# Design review: a minibinder for a carboxymuconolactone decarboxylase-like protein

The target was a carboxymuconolactone decarboxylase-like domain-containing protein from Actinomycetes, possibly just one domain of it. Its site combined an N-terminal loop, central helices and a C-terminal helix.

Target sequence: MARIPYPEFAPDFDMPTPIYGSPHDATLLNVFRVLGHSPALLTAVANIGHTQLTQGELPDPDRELVILAAGRCFGADYVWAQHEQLAAEFGLRADQLTALRERRLTADCFDGPQRDLLAFVSAVAATARVEDALFQRVRERHGDRGVVEIIALTGVYFLVSRITTTLDVDIDSRELDSALSAAGHPQD

Starting minibinder, 88 residues: DVEKLIKELNEEFREKGYGFTVEMEGFINKKGKRKAKIILRLDKYPNVILQLYVNDYILNPEFLKHFIRYYAARFLVLKRKVEEKLSQ

Predicted structure:
């Protein structure tokens, strides 16, 4: 149960991007609902996420690896719940998802570049100090732009993790509840 | 352009067995600007939808394709959760 109420939105308020749902139906993610207490901040955060998803260089599986690893490093149950099944649709295998959940970041189900990426994200998340050899391997693989984007993505998910954890933001269920009602199924 | 994209995406969704379709519906917002609503709809439960309200800058077919594929992944997750609950 969220520690503060989710706000009411003005009828003419629009999200800057469709990615995270609409405040006028059950599709808006709860993290963006609670950010709606500060509409300018909500808009800024949503635009960052839009940029990262639509203009970032990371392939879809690598992006989801960063998000899930960051979420585990930050202890963010909300991030995990939001991305676990979505990551599967973007190419992460069940054994990789299990390993991430259990924080086995060097497991054999990850290849060398994936292990480097996970170690990089873990170091950024913990101290922001990355050992030189690891830094150079990630830089060689992803380039200077990729390094910046990986760090920024990790950082945005720290923001998300702090908001959702500090405020006990509810794991999203409204879209599923609405869908079950639309299908004629009684809600639990 | 957009109509061709929607047709091609629906062929892709059918071939992949996703179990839903995508539609586009135009409208004029309160500021008089043309906008679009993109609707993903489950085949088996047609009242179960996901709506995308698209702004002018994402009506470009390349960007629109990217957004619809992202939402197709999200809608697949929703579909599986709905089917799981209804099988209980």
């Amino acid at each position: 149960m969220a520690r503060i109420p989710y706000p009411e939105f003005a009828p003419d308020f629009d999200m800057p991007t469709p990615i995270y749902g609409s405040p006028h139906d059950a599709t808006l993610l709860n993290v963006f609902r609670v950010l709606g207490h500060s509409p300018a901040l909500l808009t800024a955060v949503a635009n960052i996420g839009h940029t990262q998803l639509t203009q970032g260089e990371l392939p879809d599986p690598d992006r989801e690896l960063v998000i899930l690893a960051a979420g585990r490093c930050f202890g963010a149950d909300y991030v995990w719940a939001q991305h676990e099944q979505l990551a599967a649709e973007f190419g992460l295998r069940a054994d990789q998802l299990t390993a991430l959940r259990e924080r086995r970041l060097t497991a054999d189900c990850f290849d060398g570049p994936q292990r480097d990426l996970l170690a990089f994200v873990s170091a950024v998340a913990a101290t922001a100090r990355v050992e030189d050899a690891l830094f150079q391997r990630v830089r060689e693989r992803h380039g200077d732009r990729g390094v910046v984007e990986i760090i920024a993505l990790t950082g945005v998910y720290f923001l998300v993790s702090r908001i959702t954890t500090t405020l006990d933001v509810d794991i999203d269920s409204r879209e599923l509840d609405s869908a079950l009602s639309a299908a004629g199924h009684p809600q639990d | 352009d957009v109509e061709k994209l929607i047709k091609e995406l629906n062929e892709e969704f059918r071939e992949k067995g996703y179990g839903f379709t995508v539609e586009m519906e135009g409208f004029i917002n309160k500021k008089g600007k043309r906008k679009a609503k993109i609707i993903l709809r489950l085949d088996k439960y047609p009242n179960v939808i996901l709506q995308l309200y698209v702004n002018d800058y994402i009506l470009n077919p390349e960007f629109l394709k990217h957004f619809i594929r992202y939402y197709a992944a999200r809608f697949l997750v929703l579909k599986r959760k709905v089917e799981e609950k209804l099988s209980q």

None of these binders was made or assayed, so all structures and outcomes are predictions.

The binder's second helix supplied most of the starting interface, running from target L53 and T54, past target E89 and F90, to target L180. Each trial mutated the baseline, meaning the best design so far. Residues belong to the binder unless marked as the target's.

## The second helix and nearby loops

Trial 1 made K65R/H66K/F67Y/L78I. K65 had no regular partner, while H66 touched target T54 and hydrogen-bonded to the target L53 backbone. F67 lay against target I19, H50 and T54, and L78 against target E175, L176 and A179. The set was predicted to be tolerated without gain, and the baseline stayed. Y67 added a hydrogen bond to target H50, but K66 lacked the backbone bond and I78 missed target A179, so gains and losses may have cancelled.

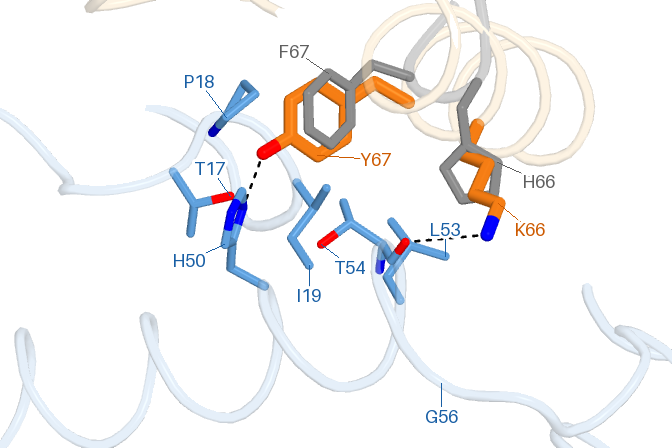
F67Y and H66K near target I19, H50, L53 and T54, with old side chains gray, new ones orange and target residues blue. Throughout, dashed lines are the polar contacts of just the one model drawn; some don't hold up in repeat predictions, and the text doesn't count them.

Trial 2 made R74Y/K81G. R74 hydrogen-bonded to the target backbone at I19 and T27 and formed a salt bridge with target E175, and K81 rested on target L176. The pair was predicted to destabilize the complex greatly and was dropped. No reliable binding arrangement emerged. Losing arginine's charge and placing flexible glycine in a helix could both have contributed.

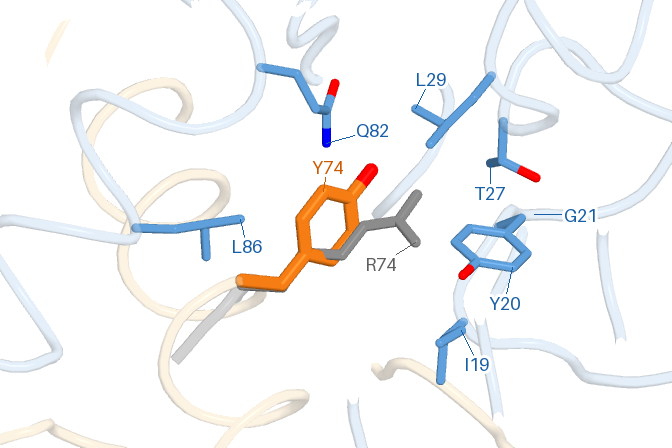
R74Y among target I19, T27, Q82 and L86.

Trial 3 changed that same bridging arginine alone, with R74G. It came out behind in the prediction. G74 only grazed target L86, and Y71 lost its bond to the target I19 backbone. Arginine's reach and charge probably helped connect the target's loop and C-terminal helix.

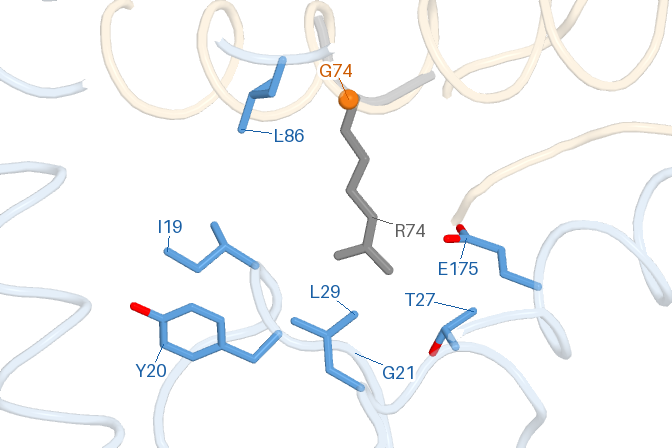
R74G near target I19, T27, L86 and E175.

Trial 4 made K81T, replacing the lysine against target L176. The calculation disfavored it. T81 still touched that leucine, so the contacts did not explain the result, though β-branched threonine generally suits helices less well.

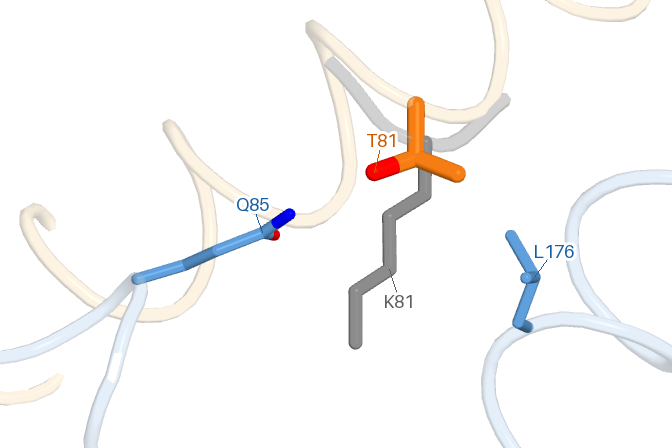
K81T beside target Q85 and L176.

Trial 5 made K30N/V48L/R74F/R80H. K30 had no lasting contact, and V48 sat on target A179, A182 and A183. R74 bridged target I19, T27 and E175, and R80 paired with target E89. The set was predicted to be severely damaging. The binder could not be placed with confidence. Removing R74 was a likely contributor, given trial 3.

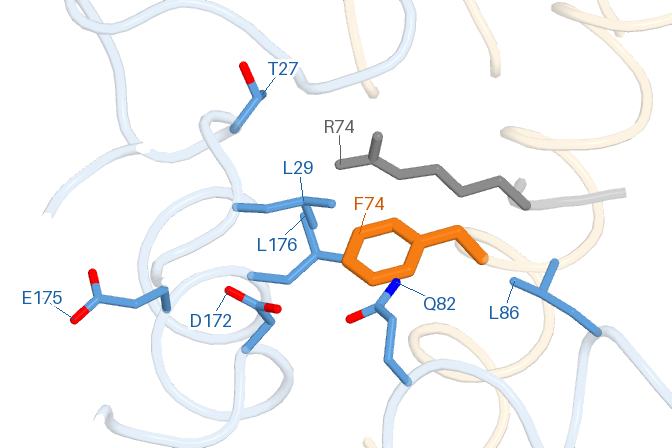
R74F among target T27, Q82, L86 and E175.

Trial 6 made I58V, shortening a loop residue that touched target P18. It came out level in the prediction and was not kept. V58 lost that contact and H66 its backbone bond to target L53, while K35 gained a possibly compensating salt bridge with target D14.

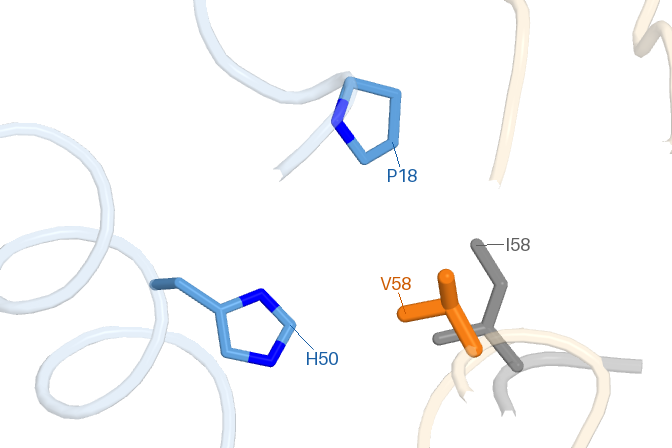
I58V near target P18 and H50.

Trial 7 made K30Y/L86Y. K30 was unengaged, and L86 nestled against target L180 and H185. The calculation strongly disfavored the pair. Its placement was too uncertain to read contacts. Tyrosine may have been too bulky at position 86, but neither mutation was tried alone.

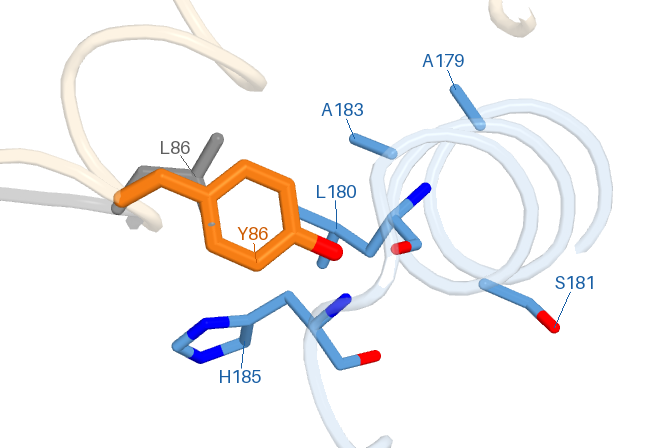
L86Y, laid onto the earlier design's pose, near target L180, A183 and H185.

## The patch around target E89 and F90

Trial 8 made A73K, where alanine touched target F90. The mutation was predicted to stabilize the complex and entered the baseline. K73 lay along target E89 and F90 and hydrogen-bonded to the target E89 backbone, although H66 lost its contacts with target L53 and T54. Lysine probably suited this spot by offering a hydrocarbon stem to the ring and a charged donor near the glutamate.

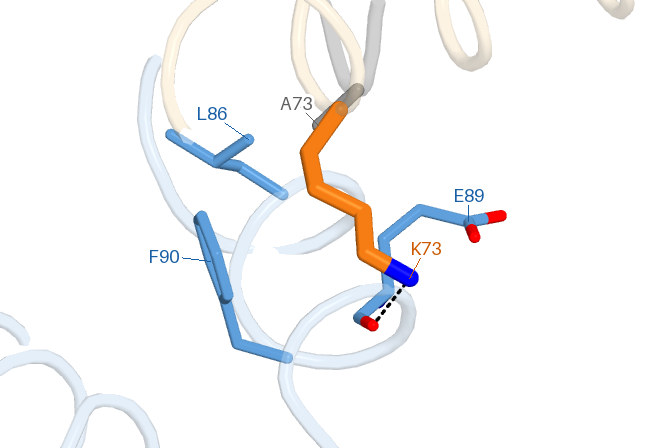
A73K beside target L86, E89 and F90.

Trial 9 made K30R/L50V/Y57I/K73N. In the new baseline, K30 brushed target D12, L50 touched target Y20, Y57 had no steady partner, and K73 held target E89 and F90. The variant came out far behind in the prediction. Without a dependable model of the complex, asparagine's shorter reach was only one possible cause.

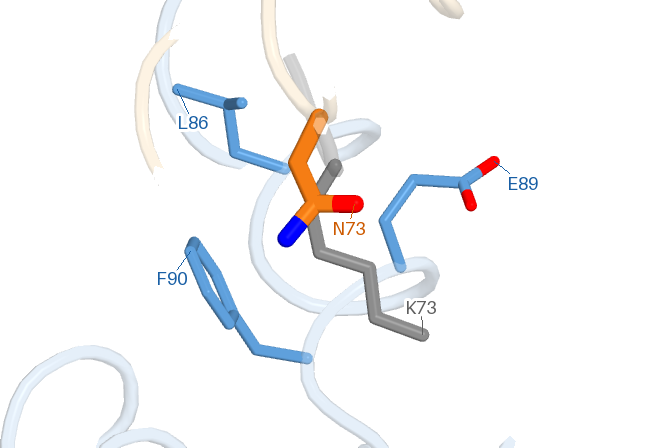
K73N beside target L86, E89 and F90.

Trial 10 made Q51R/L52M/K65R/K73L. Q51 skimmed target G21, L52 skimmed target I19 and Y20, K65 was free, and K73 bonded to target E89. The set was predicted to be damaging. R51 and R65 found no partner, and M52 reached target P18. L73 kept the packing on target E89 and F90 without the hydrogen bond, which may explain part of the cost.

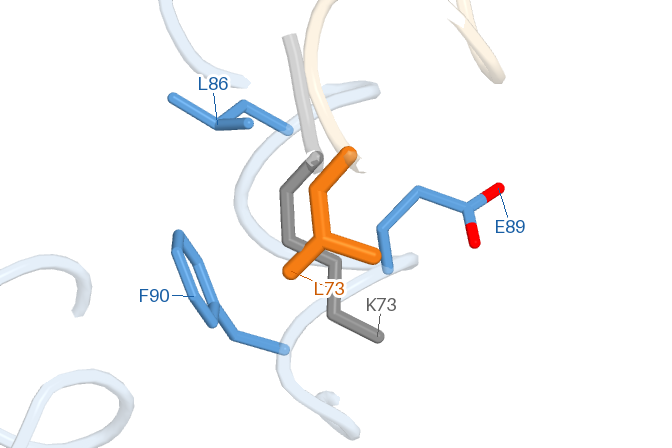
K73L against target L86, E89 and F90.

Trial 11 made K30E/Y57F/V77M/R80L. K30 lightly met target D12, Y57 was unengaged, V77 touched target Q85, and R80 formed a salt bridge with target E89. The calculation heavily disfavored the set, leaving the A73K design as baseline. No trustworthy placement resulted. Leucine cannot form a salt bridge, a plausible but unisolated cause.

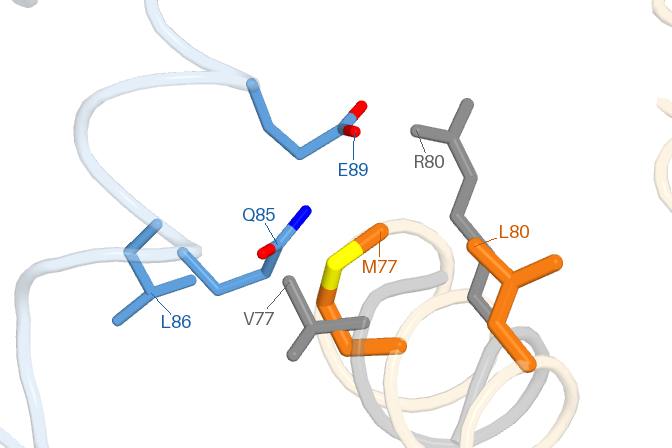
V77M and R80L near target Q85, L86 and E89.

## The target's N-terminal loop and the region around target T54

Trial 12 made L50M/F63H. L50, on the third strand, touched target Y20, and F63, on the second helix, touched target Q55. The pair was predicted to be advantageous and joined the baseline. M50 stayed on target Y20, and H63 reached both target T54 and Q55. Q51 and Y53 gained backbone-to-backbone hydrogen bonds with target G21 and I19, respectively. Flexible methionine may have let the strand settle, but neither mutation could be credited separately.

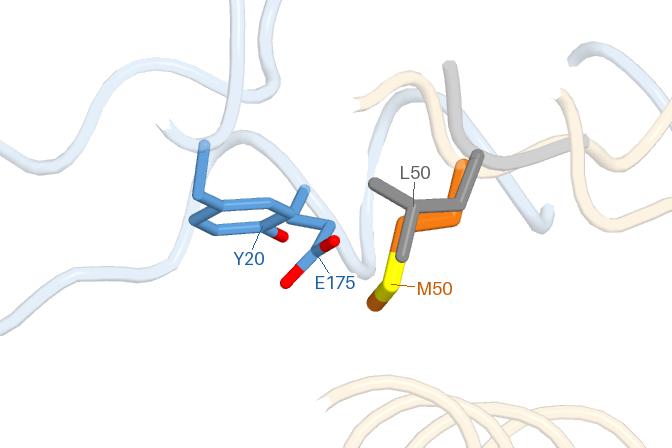
L50M near target Y20 and E175.

Trial 13 made Q51R/F67Y. Q51 now bonded to target G21 and D25, and F67 rested on target H50 and T54. The pair was predicted to destabilize the complex. Y67 again bonded to target H50, but R51 disengaged, M50 left target Y20, and contacts with target D12 and D14 lapsed. Q51R seemed the likelier cause, since F67Y had belonged to a tolerated set.

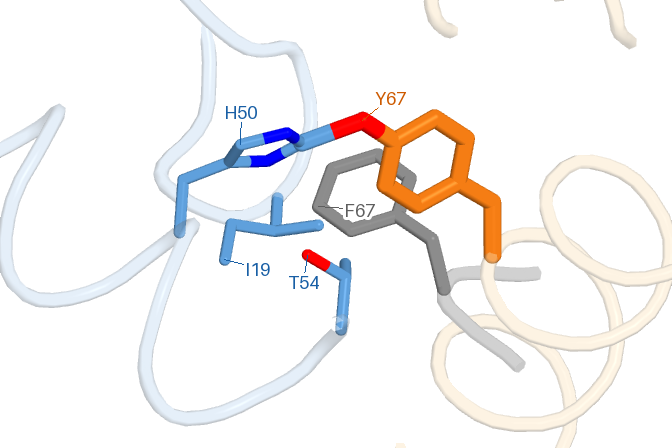
F67Y among target I19, H50 and T54.

Trial 14 made Q51R/H63F/F67Y/R80K. Besides the positions just described, it altered H63, on target T54 and Q55, and R80, paired with target E89. It came out behind in the prediction. K80 preserved the salt bridge, but F63 and Y67 missed target T54, R51 scarcely reached target D25, and M50 again left target Y20. The repetition suggested that arginine fitted this strand position poorly.

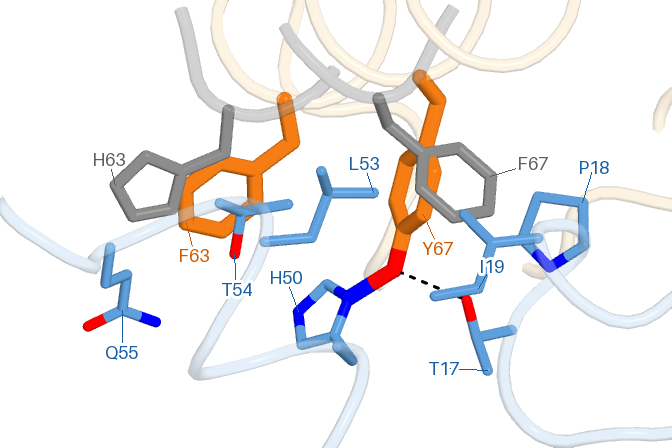
F67Y and H63F near target P18, I19, H50, T54 and Q55.

Trial 15 made I58F/H66K/R80K/K85R. I58 had no stable contact, while H66 touched target T54 and bonded to target D60 and the target L53 backbone. R80 paired with target E89, and K85 lay on target L180. The calculation favored the set, and it became the baseline. F58 remained free, K66 retained only target T54, and K80 and R85 kept their predecessors' partners. Elsewhere, K31 met target D12, and N55 switched its hydrogen bond from target T17 to the target P16 backbone. These shifts did not clearly explain the gain.

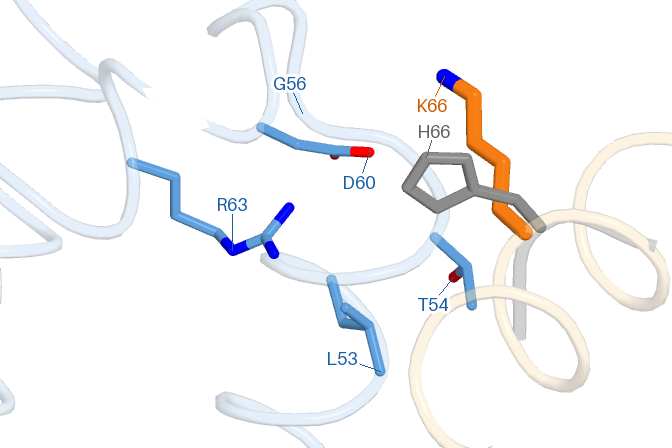
H66K near target L53, T54 and D60.

Trial 16 made Y71M, replacing a ring that lay against target Y20. It was predicted to be tolerated, with no advantage, and was not kept. M71 preserved that contact, suggesting that a nonaromatic side chain could serve. L52 left target Y20 and the backbone bonds of Q51 and Y53 disappeared, so that pairing was apparently dispensable here.

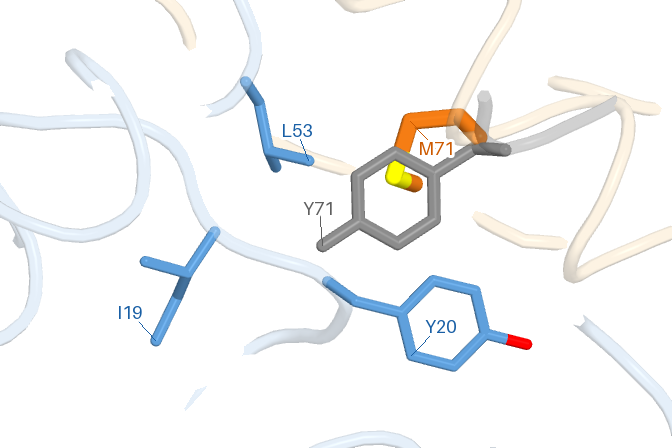
Y71M beside target I19, Y20 and L53.

Trial 17 made D56E at a loop position with no consistent target contact. The prediction was about even, and the baseline stood. E56 also stayed clear of the target, as might be expected of so conservative a change. K33 paired with target D14 and K81 bonded to target Q85, while N55 lost its bond to target P16.

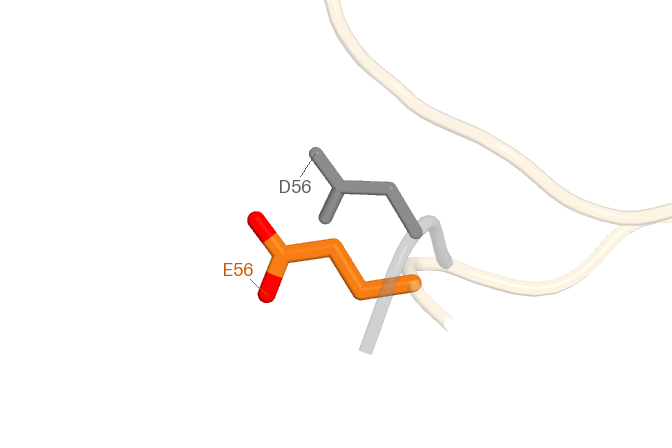
D56E, with no target residue close enough to draw.

## The interface as a whole

The best design came from trial 15 and carried L50M/I58F/F63H/H66K/A73K/R80K/K85R. It came out far ahead of the start in the prediction, with a confidently modelled interface.

Final sequence: DVEKLIKELNEEFREKGYGFTVEMEGFINKKGKRKAKIILRLDKYPNVIMQLYVNDYFLNPEHLKKFIRYYAKRFLVLKKKVEERLSQ

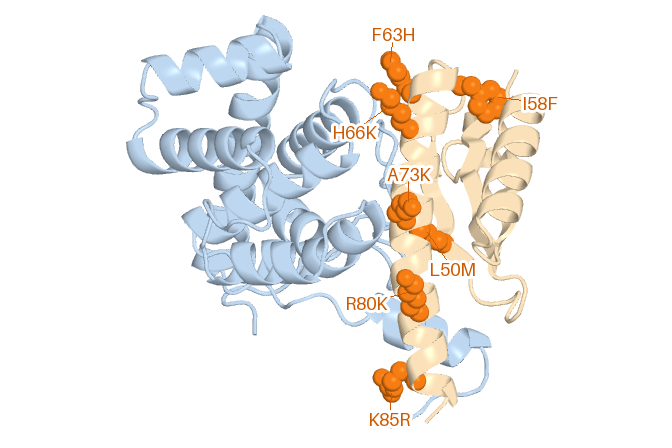
The final complex, with the target pale blue, the binder pale orange and side chains that differ from the start as orange spheres.

The predictions favored a helix combining long, positive side chains with hydrophobic packing. Single mutations supported lysine at 73 against target E89 and F90, lysine over threonine at 81, and arginine at 74, which ended up against target Q82 and L86. Either arginine or lysine at 80 maintained the salt bridge to target E89.

Less directly tested were the aromatic F67 and Y70 on the target's central helices, and the aliphatic V48, L78, V82 and L86 on its C-terminal helix. M50 and H63 were favored together, with the third strand lying along target I19 to S22. Position 71 accepted tyrosine or methionine against target Y20.

The predictions argued most clearly against replacing R74 or shortening K81. Q51R, L86Y, substitutions at K30, replacement of K73 and loss of the positive charge at 80 appeared only in disfavored combinations, so each warranted caution without having been isolated.